Student: One glutamate stands out in this target's site, an acid in a strand made mostly of valines and threonines. What is the protein, and what is meant to bind it?

Tutor: It is an ArsR family transcriptional regulator from Halobacteria, and the binder is a nanobody. Everything we say about structure or binding is computed from models, and none of it has been measured.

Student: Then here are both chains, each numbered straight through from its first residue.
Target: MGQSDRLNAITQLLGDECVQTILKETTQEPMSAAELNEACAASRATVYRRLDELTDRGLLVEQTKPDPDGHHHTVYAASLDRVTIDFVDGEFEVTVTTQQRAADRFTNFIEGLYDE
Starting nanobody: QVQLVESGGGLVQAGDSLRLSCAASGRTSNLLTMAWFRQAPGKEREFVAAINLHDGSTYYADSVRGRFTISKDNAKNTVNLRMNSLKSEDTAIYYCAASNVLRVSGRLYPSDVNYWGQGTQVTVSS

Co-folded model of the target and the binder:
Amino acid sequence: MGQSDRLNAITQLLGDECVQTILKETTQEPMSAAELNEACAASRATVYRRLDELTDRGLLVEQTKPDPDGHHHTVYAASLDRVTIDFVDGEFEVTVTTQQRAADRFTNFIEGLYDE
Amino acid sequence: QVQLVESGGGLVQAGDSLRLSCAASGRTSNLLTMAWFRQAPGKEREFVAAINLHDGSTYYADSVRGRFTISKDNAKNTVNLRMNSLKSEDTAIYYCAASNVLRVSGRLYPSDVNYWGQGTQVTVSS
Repeated sequence: MGQSDRLNAITQLLGDECVQTILKETTQEPMSAAELNEACAASRATVYRRLDELTDRGLLVEQTKPDPDGHHHTVYAASLDRVTIDFVDGEFEVTVTTQQRAADRFTNFIEGLYDE
Repeated sequence: QVQLVESGGGLVQAGDSLRLSCAASGRTSNLLTMAWFRQAPGKEREFVAAINLHDGSTYYADSVRGRFTISKDNAKNTVNLRMNSLKSEDTAIYYCAASNVLRVSGRLYPSDVNYWGQGTQVTVSS
């Protein structure tokens, strides 16, 4: 896949309203596909396809969450931090950065309490 | 925290093959790229090869293209570098690197790296 195709793929994905909703919602807490389908104005098939596309690019992380009945289901958490698009010498470069661990965020919260 | 441990370095003769391995442990879920860099005496650390941890695509410096192969083993959480047709110019300390940055070009720069291994020496005698 050439750089032009890769640019098109990432920009089209991020430009989709359902994708934007998925990323915003799963930044706050991990969510199931069913919960995300309720949040998106899109068909169930579209939501599942978007979840796969985001996961395949590392923008979402799948987690397994136990059910009360002993089974498991999949939830998704956003890992996207930043996308940078540079245009230098007539060429596009896209850079994707993922978020730090949740433990790091928890540690910063604890340190903030003691520092103040 | 991610810990990277390299293995497989050694002394070989020109034309030989060698396989380096890098075992990653810890919280690896947000990593996008793993790579090998190398540093010869008196030189800056230079890019060798990178692999996208999600789609498996690979990228090589021109100096090693066609001779080196980077691969990953998801079951063992390792990244390997198979080095064929070694030359004296390949003599260096080889560092495993891991990053939460992915560039669409596939290249990685040292400033992108979050975690470095301690390095493994490869010496190629002529």

Tutor: The glutamate is E93, in the target strand running from F92 to T98. The nanobody's CDR3 lies along that strand, its backbone bonded to V94, V96 and T98. CDR1 and CDR2 reach the loops around G58 and Q99. This starting design is the first template.

Student: The first candidate is L102K + S105L, both in CDR3. True or false: it binds the target less tightly than the template does.

Tutor: True; it is predicted to bind far less tightly, so the template stays. S105 hydrogen-bonds to E93 through both backbone and side chain, and L102 pairs backbone to backbone with V96. The variant's model settles on no trustworthy pose. Leucine cannot replace the serine side chain's hydrogen bond, which may contribute, but the two mutations aren't separated.

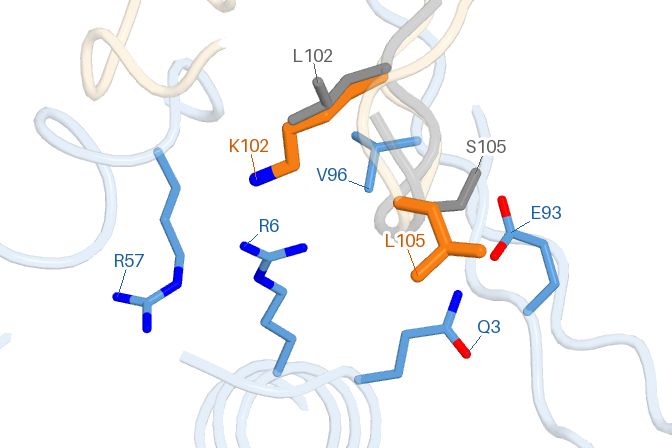
L102K and S105L laid onto the earlier pose near target residues R6, E93 and V96, with old side chains gray, new ones orange and the target blue. Only one of the repeated predictions is pictured each time, with dashes for its possible hydrogen bonds; some don't hold up in repeat predictions, and the text doesn't count them.

Student: Next is N100F + V101L, also in CDR3. Is binding worse or better?

Tutor: Worse, by a large predicted margin; the template is unchanged. N100 bonds to T98 through its backbone and its side chain, while V101 only grazes T95, V96 and T97. Again the placement can't be trusted. Phenylalanine cannot make the asparagine side chain's hydrogen bond, a possible part of the loss, though V101L may share the blame.

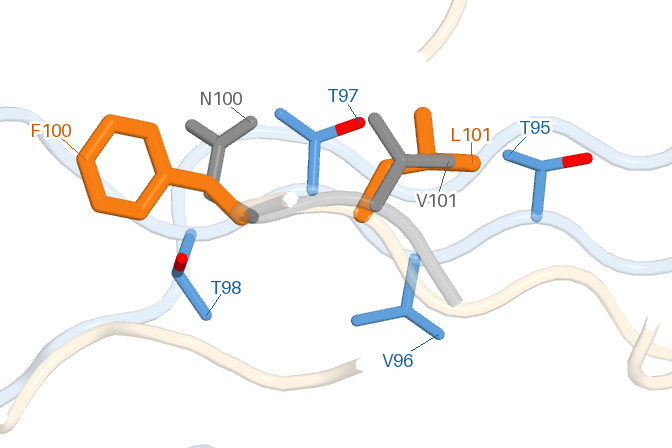
N100F and V101L laid onto the earlier pose beside target residues T95, V96, T97 and T98.

Student: I'm deciding whether to order L32N + H54V, one mutation in CDR1 and one in CDR2. Better or worse than the template?

Tutor: Worse; predicted binding drops sharply, and the template stays. L32 rests against G58, V96 and T98, and H54 against G58. The new model gives no reliable view of either position. A likely factor is that asparagine is too polar to replace leucine's greasy contact, but H54V came along with it.

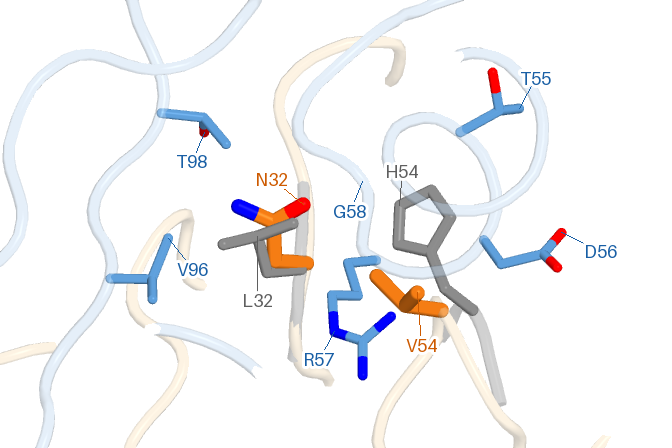
L32N and H54V laid onto the earlier pose near target residues G58, V96 and T98.

Student: V104W is a single mutation in CDR3. True or false: it binds more tightly than the template.

Tutor: False; it is predicted to bind far less tightly, and is dropped. V104 touches Q3, R6 and V94, and its backbone bonds to R6 and V94. W104 keeps those backbone bonds but trades contact with R6 for contact with E93. Meanwhile S105 loses both its hydrogen bonds to E93, perhaps because the bulky tryptophan crowds its neighbor.

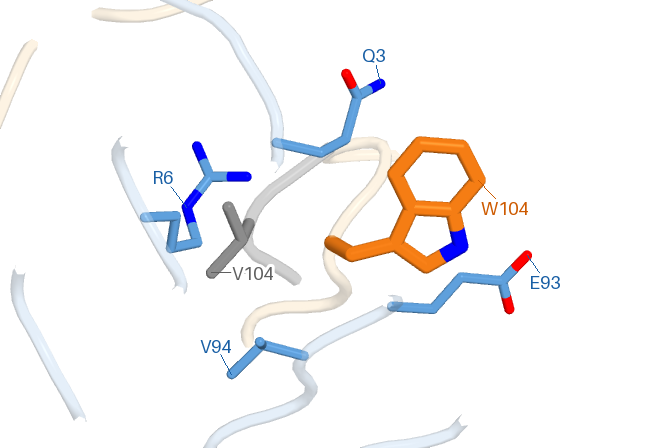
V104W beside target residues Q3, R6, E93 and V94.

Student: Now S29G + N100R, in CDR1 and CDR3. Is binding better or worse?

Tutor: Worse, and the predicted drop is large; the template holds. The contacts don't readily explain it. R100 keeps every bond N100 made to T98 and also touches T98 and Q100, while the nanobody's R27 gains a salt bridge with the target's D104. G29, like S29, only brushes V61. The one recorded loss is the S105 backbone bond to E93.

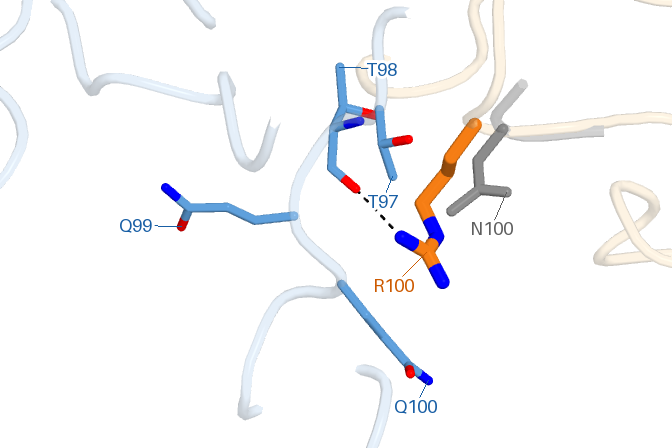
N100R beside target residues T97, T98, Q99 and Q100.

Student: Would you order H54R + S105W, in CDR2 and CDR3, over the template?

Tutor: No; it is predicted to bind much worse, so nothing carries forward. H54 had leaned on G58, and S105 had held E93 by backbone and side chain. With the variant, the model can't place the nanobody dependably. Tryptophan is far larger than serine, so crowding near E93 is plausible, but H54R can't be ruled out.

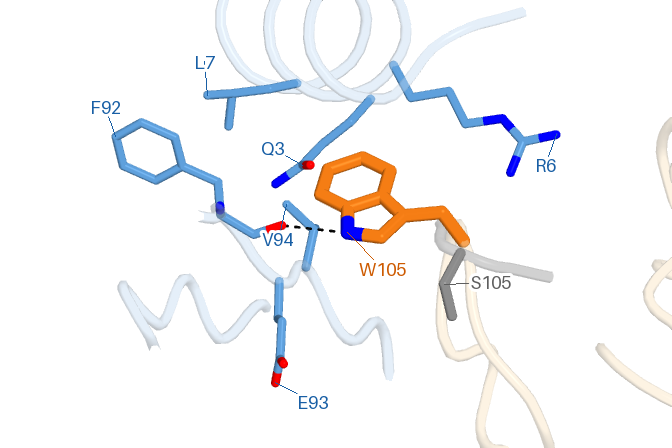
S105W laid onto the earlier pose near target residues R6, E93 and V94.

Student: L32F changes only the CDR1 leucine. True or false: it binds less tightly than the template.

Tutor: True; predicted binding is far weaker, and L32 stays. That leucine touches G58, V96 and T98, and with phenylalanine no dependable pose emerges. Both side chains are greasy, so polarity isn't the issue; the larger, flat ring may simply fit poorly there.

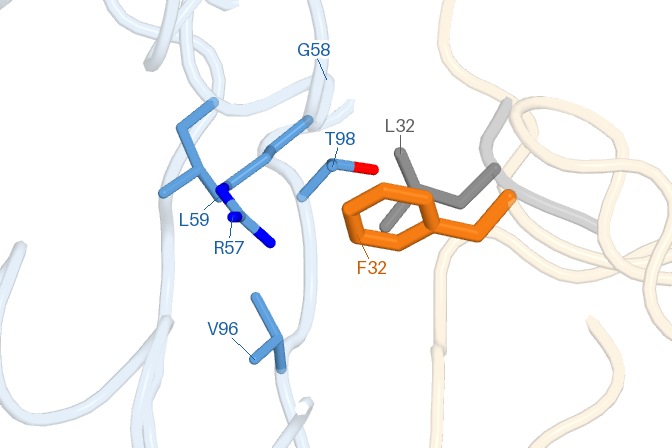
L32F laid onto the earlier pose near target residues G58, V96 and T98.

Student: What about N30Y, also in CDR1: better or worse?

Tutor: Better, by a clear predicted margin, so Y30 joins the template. N30's side chain bonded to the backbone of Q99 and Q100. Y30 gives that up but spreads over V61, S79, Q99 and Q100, while its backbone still bonds to T98. The broad aromatic ring probably gains more in surface contact than the lost hydrogen bonds were worth.

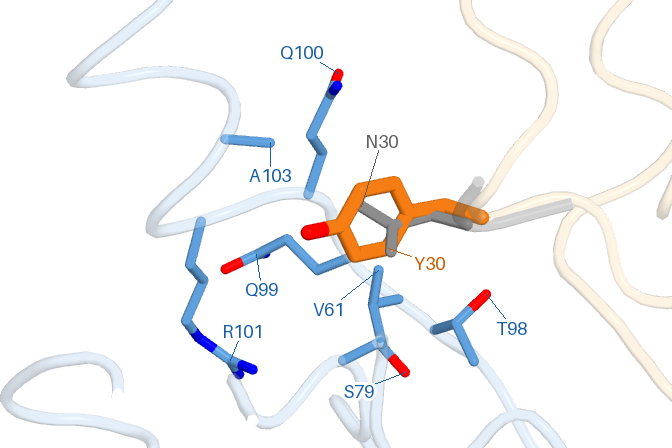
N30Y beside target residues V61, S79, T98, Q99 and Q100.

Student: With Y30 in place, I'm weighing an order for L32Y. Does it beat the new template?

Tutor: No; predicted binding falls a long way, and L32 stays. Y32 does find contacts: its side chain bonds to the backbone of R57, and it touches R57, V96 and T98. But contact with G58 goes, and Y30 comes away from V61 and S79. A large ring at 32 may be disturbing its neighbor.

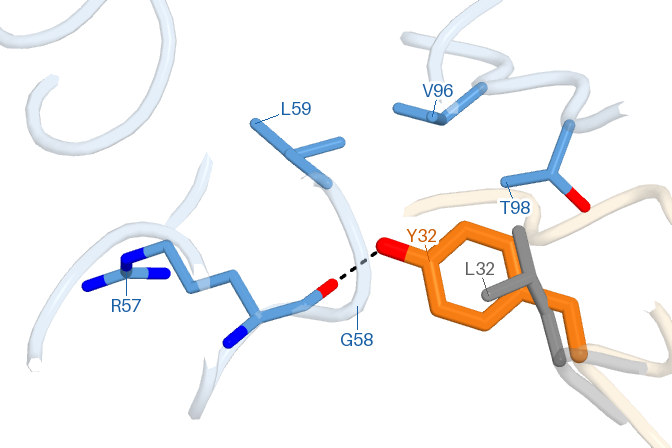
L32Y beside target residues R57, G58, V96 and T98.

Student: V104I returns to the CDR3 valine. True or false: it binds more tightly than the template.

Tutor: True; it is predicted to bind more tightly, so I104 joins Y30 in the template. V104 was touching R6 and V94, with backbone bonds to R6, E93 and V94. I104 keeps all of that and reaches L7 and E93 as well, and the nanobody's R103 now touches E93. One extra carbon seems to fill space that tryptophan overfilled.

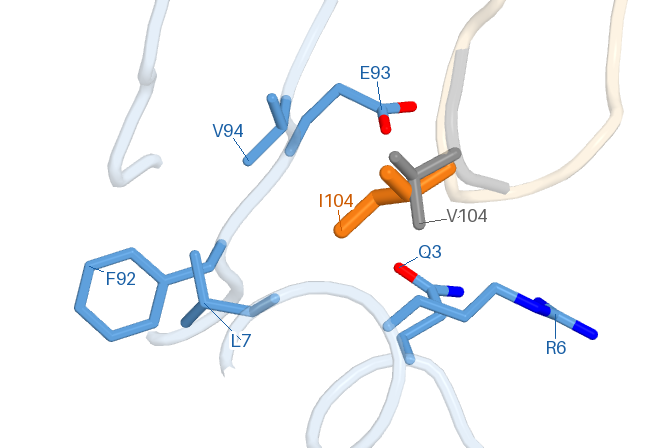
V104I beside target residues R6, L7, E93 and V94.

Student: S57V is in CDR2, where the serine has no lasting contact with the target. Is binding worse or better?

Tutor: Neither; it is predicted to be about the same, so S57 is kept. V57 now rests on R6, and the H54 side chain gains a bond to the backbone of D56. The contacts don't show why these additions bring no benefit.

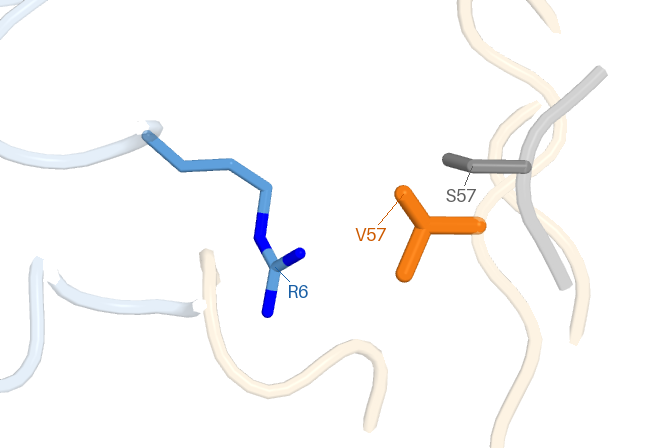
S57V beside target residue R6.

Student: Suppose I could order N100T. Better or worse than the template?

Tutor: Neither; predicted binding is roughly equal, and N100 remains. T100 loses the side chain's bond to the backbone of T98 and its contact with T98, yet both backbone bonds to T98 survive. Those backbone bonds may be doing most of the work here.

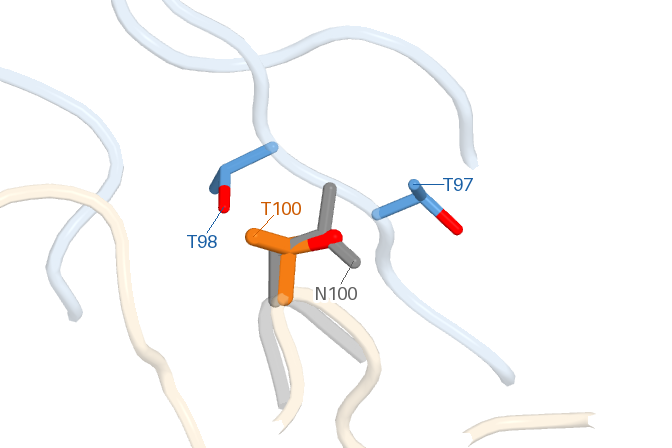
N100T beside target residues T97 and T98.

Student: S29T is a small change in CDR1. True or false: it binds less tightly than the template.

Tutor: False; binding is predicted to be about equal, and S29 is kept. The serine just grazed V61, and the threonine makes fuller contact with it. One added methyl group is probably too small a gain to matter.

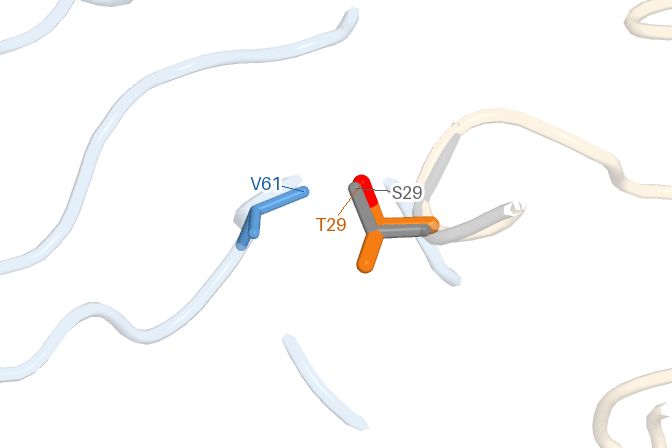
S29T beside target residue V61.

Student: Y30K + H54R puts a positive charge in both CDR1 and CDR2. Better or worse?

Tutor: Worse, and heavily so by prediction; Y30 and H54 stay. K30 still touches V61 and S79 and keeps its backbone bond to T98, but loses Q99, Q100 and a side-chain bond to D104. R54 keeps D56 and G58 but loses contact with R57, perhaps because like charges repel. The two effects can't be told apart.

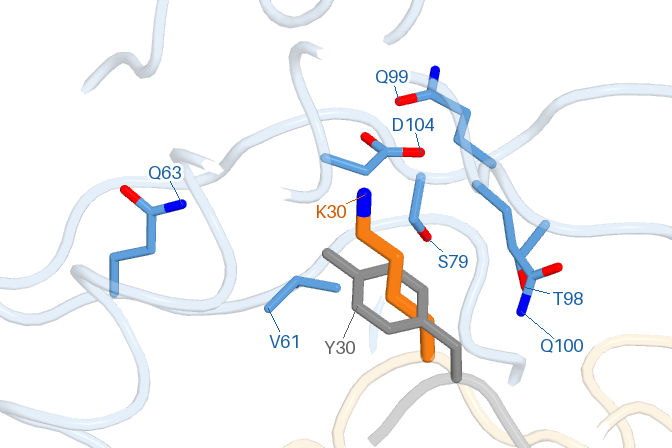
Y30K beside target residues V61, S79, Q99, Q100 and D104.

Student: V101G strips the side chain from a CDR3 valine that only skims T95, V96 and T97. Is it worth ordering over the template?

Tutor: No; it is predicted to bind much worse, and V101 stays. Little direct contact is lost, since G101 still skims V96 and T97, but S105 loses its backbone bond to E93. Glycine is the most flexible residue, so the loop may hold its shape less well.

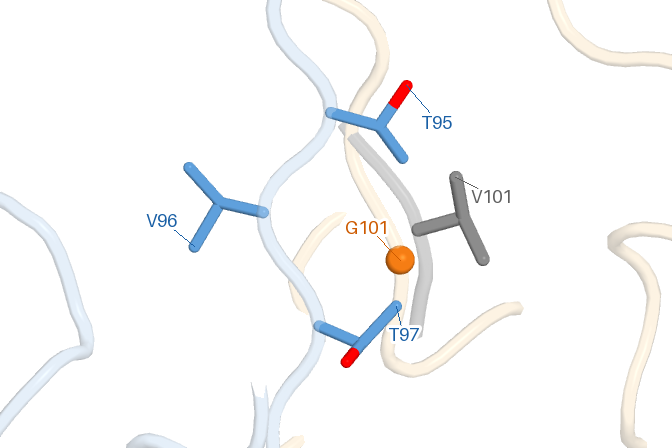
V101G beside target residues T95, V96 and T97.

Student: D55E + L102W pairs CDR2 with CDR3. True or false: it binds less tightly than the template.

Tutor: False; it is predicted to bind more tightly, and both mutations are carried forward. D55 had no lasting contact, whereas E55 forms a salt bridge with R57, its longer side chain probably helping it reach. W102 keeps the backbone pairing with V96 that L102 had, with no new contact listed. The salt bridge is the visible gain, but W102's share is unknown.

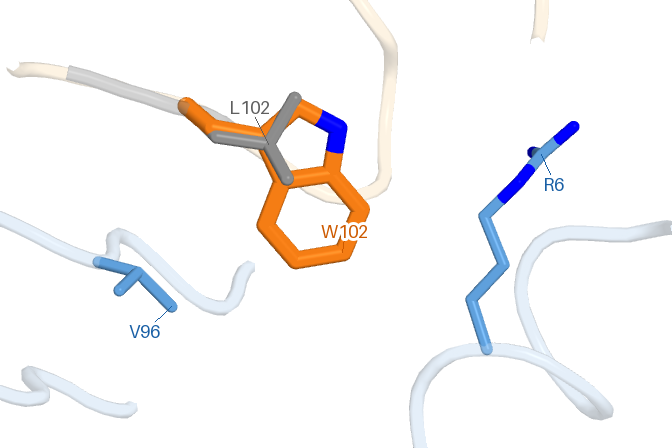
L102W beside target residues R6 and V96.

Student: So which design is best overall?

Tutor: The template with N30Y, V104I, D55E and L102W, predicted to bind far better than the starting nanobody.
Final nanobody: QVQLVESGGGLVQAGDSLRLSCAASGRTSYLLTMAWFRQAPGKEREFVAAINLHEGSTYYADSVRGRFTISKDNAKNTVNLRMNSLKSEDTAIYYCAASNVWRISGRLYPSDVNYWGQGTQVTVSS

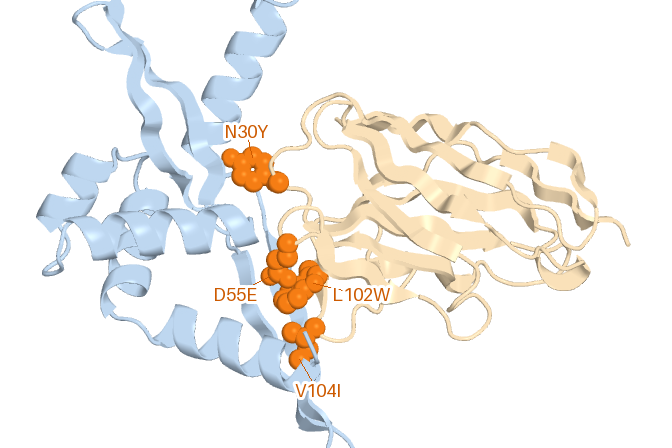
The whole final complex, with the target pale blue, the nanobody pale orange and the changed side chains as orange spheres.

Student: What does this target want from a binder, then?

Tutor: The predictions favor a CDR3 that runs along the strand from E93 to T98, bonding through its backbone. Position 104 wants a mid-sized greasy side chain: isoleucine beats valine, and tryptophan is too much. At 105, keep the small, polar serine facing E93; leucine and tryptophan both came with large losses, though each had a partner mutation. Position 100 tolerates asparagine or threonine, while phenylalanine and arginine appeared only in losing pairs.

Student: And the parts that hardly touch, or sit in the other loops?

Tutor: Keep V101, since glycine there costs a lot on its own. In CDR1, position 30 favors a broad aromatic ring over V61, S79 and the two glutamines, and position 32 wants leucine, as phenylalanine and tyrosine each fail alone. In CDR2, an acid at 55 that can reach R57 looks useful, though it was tested only alongside L102W. Be wary of arginine at 54, close to R57, because both pairs containing it did badly. And don't just count contacts: S57V and S29T added some and gained nothing.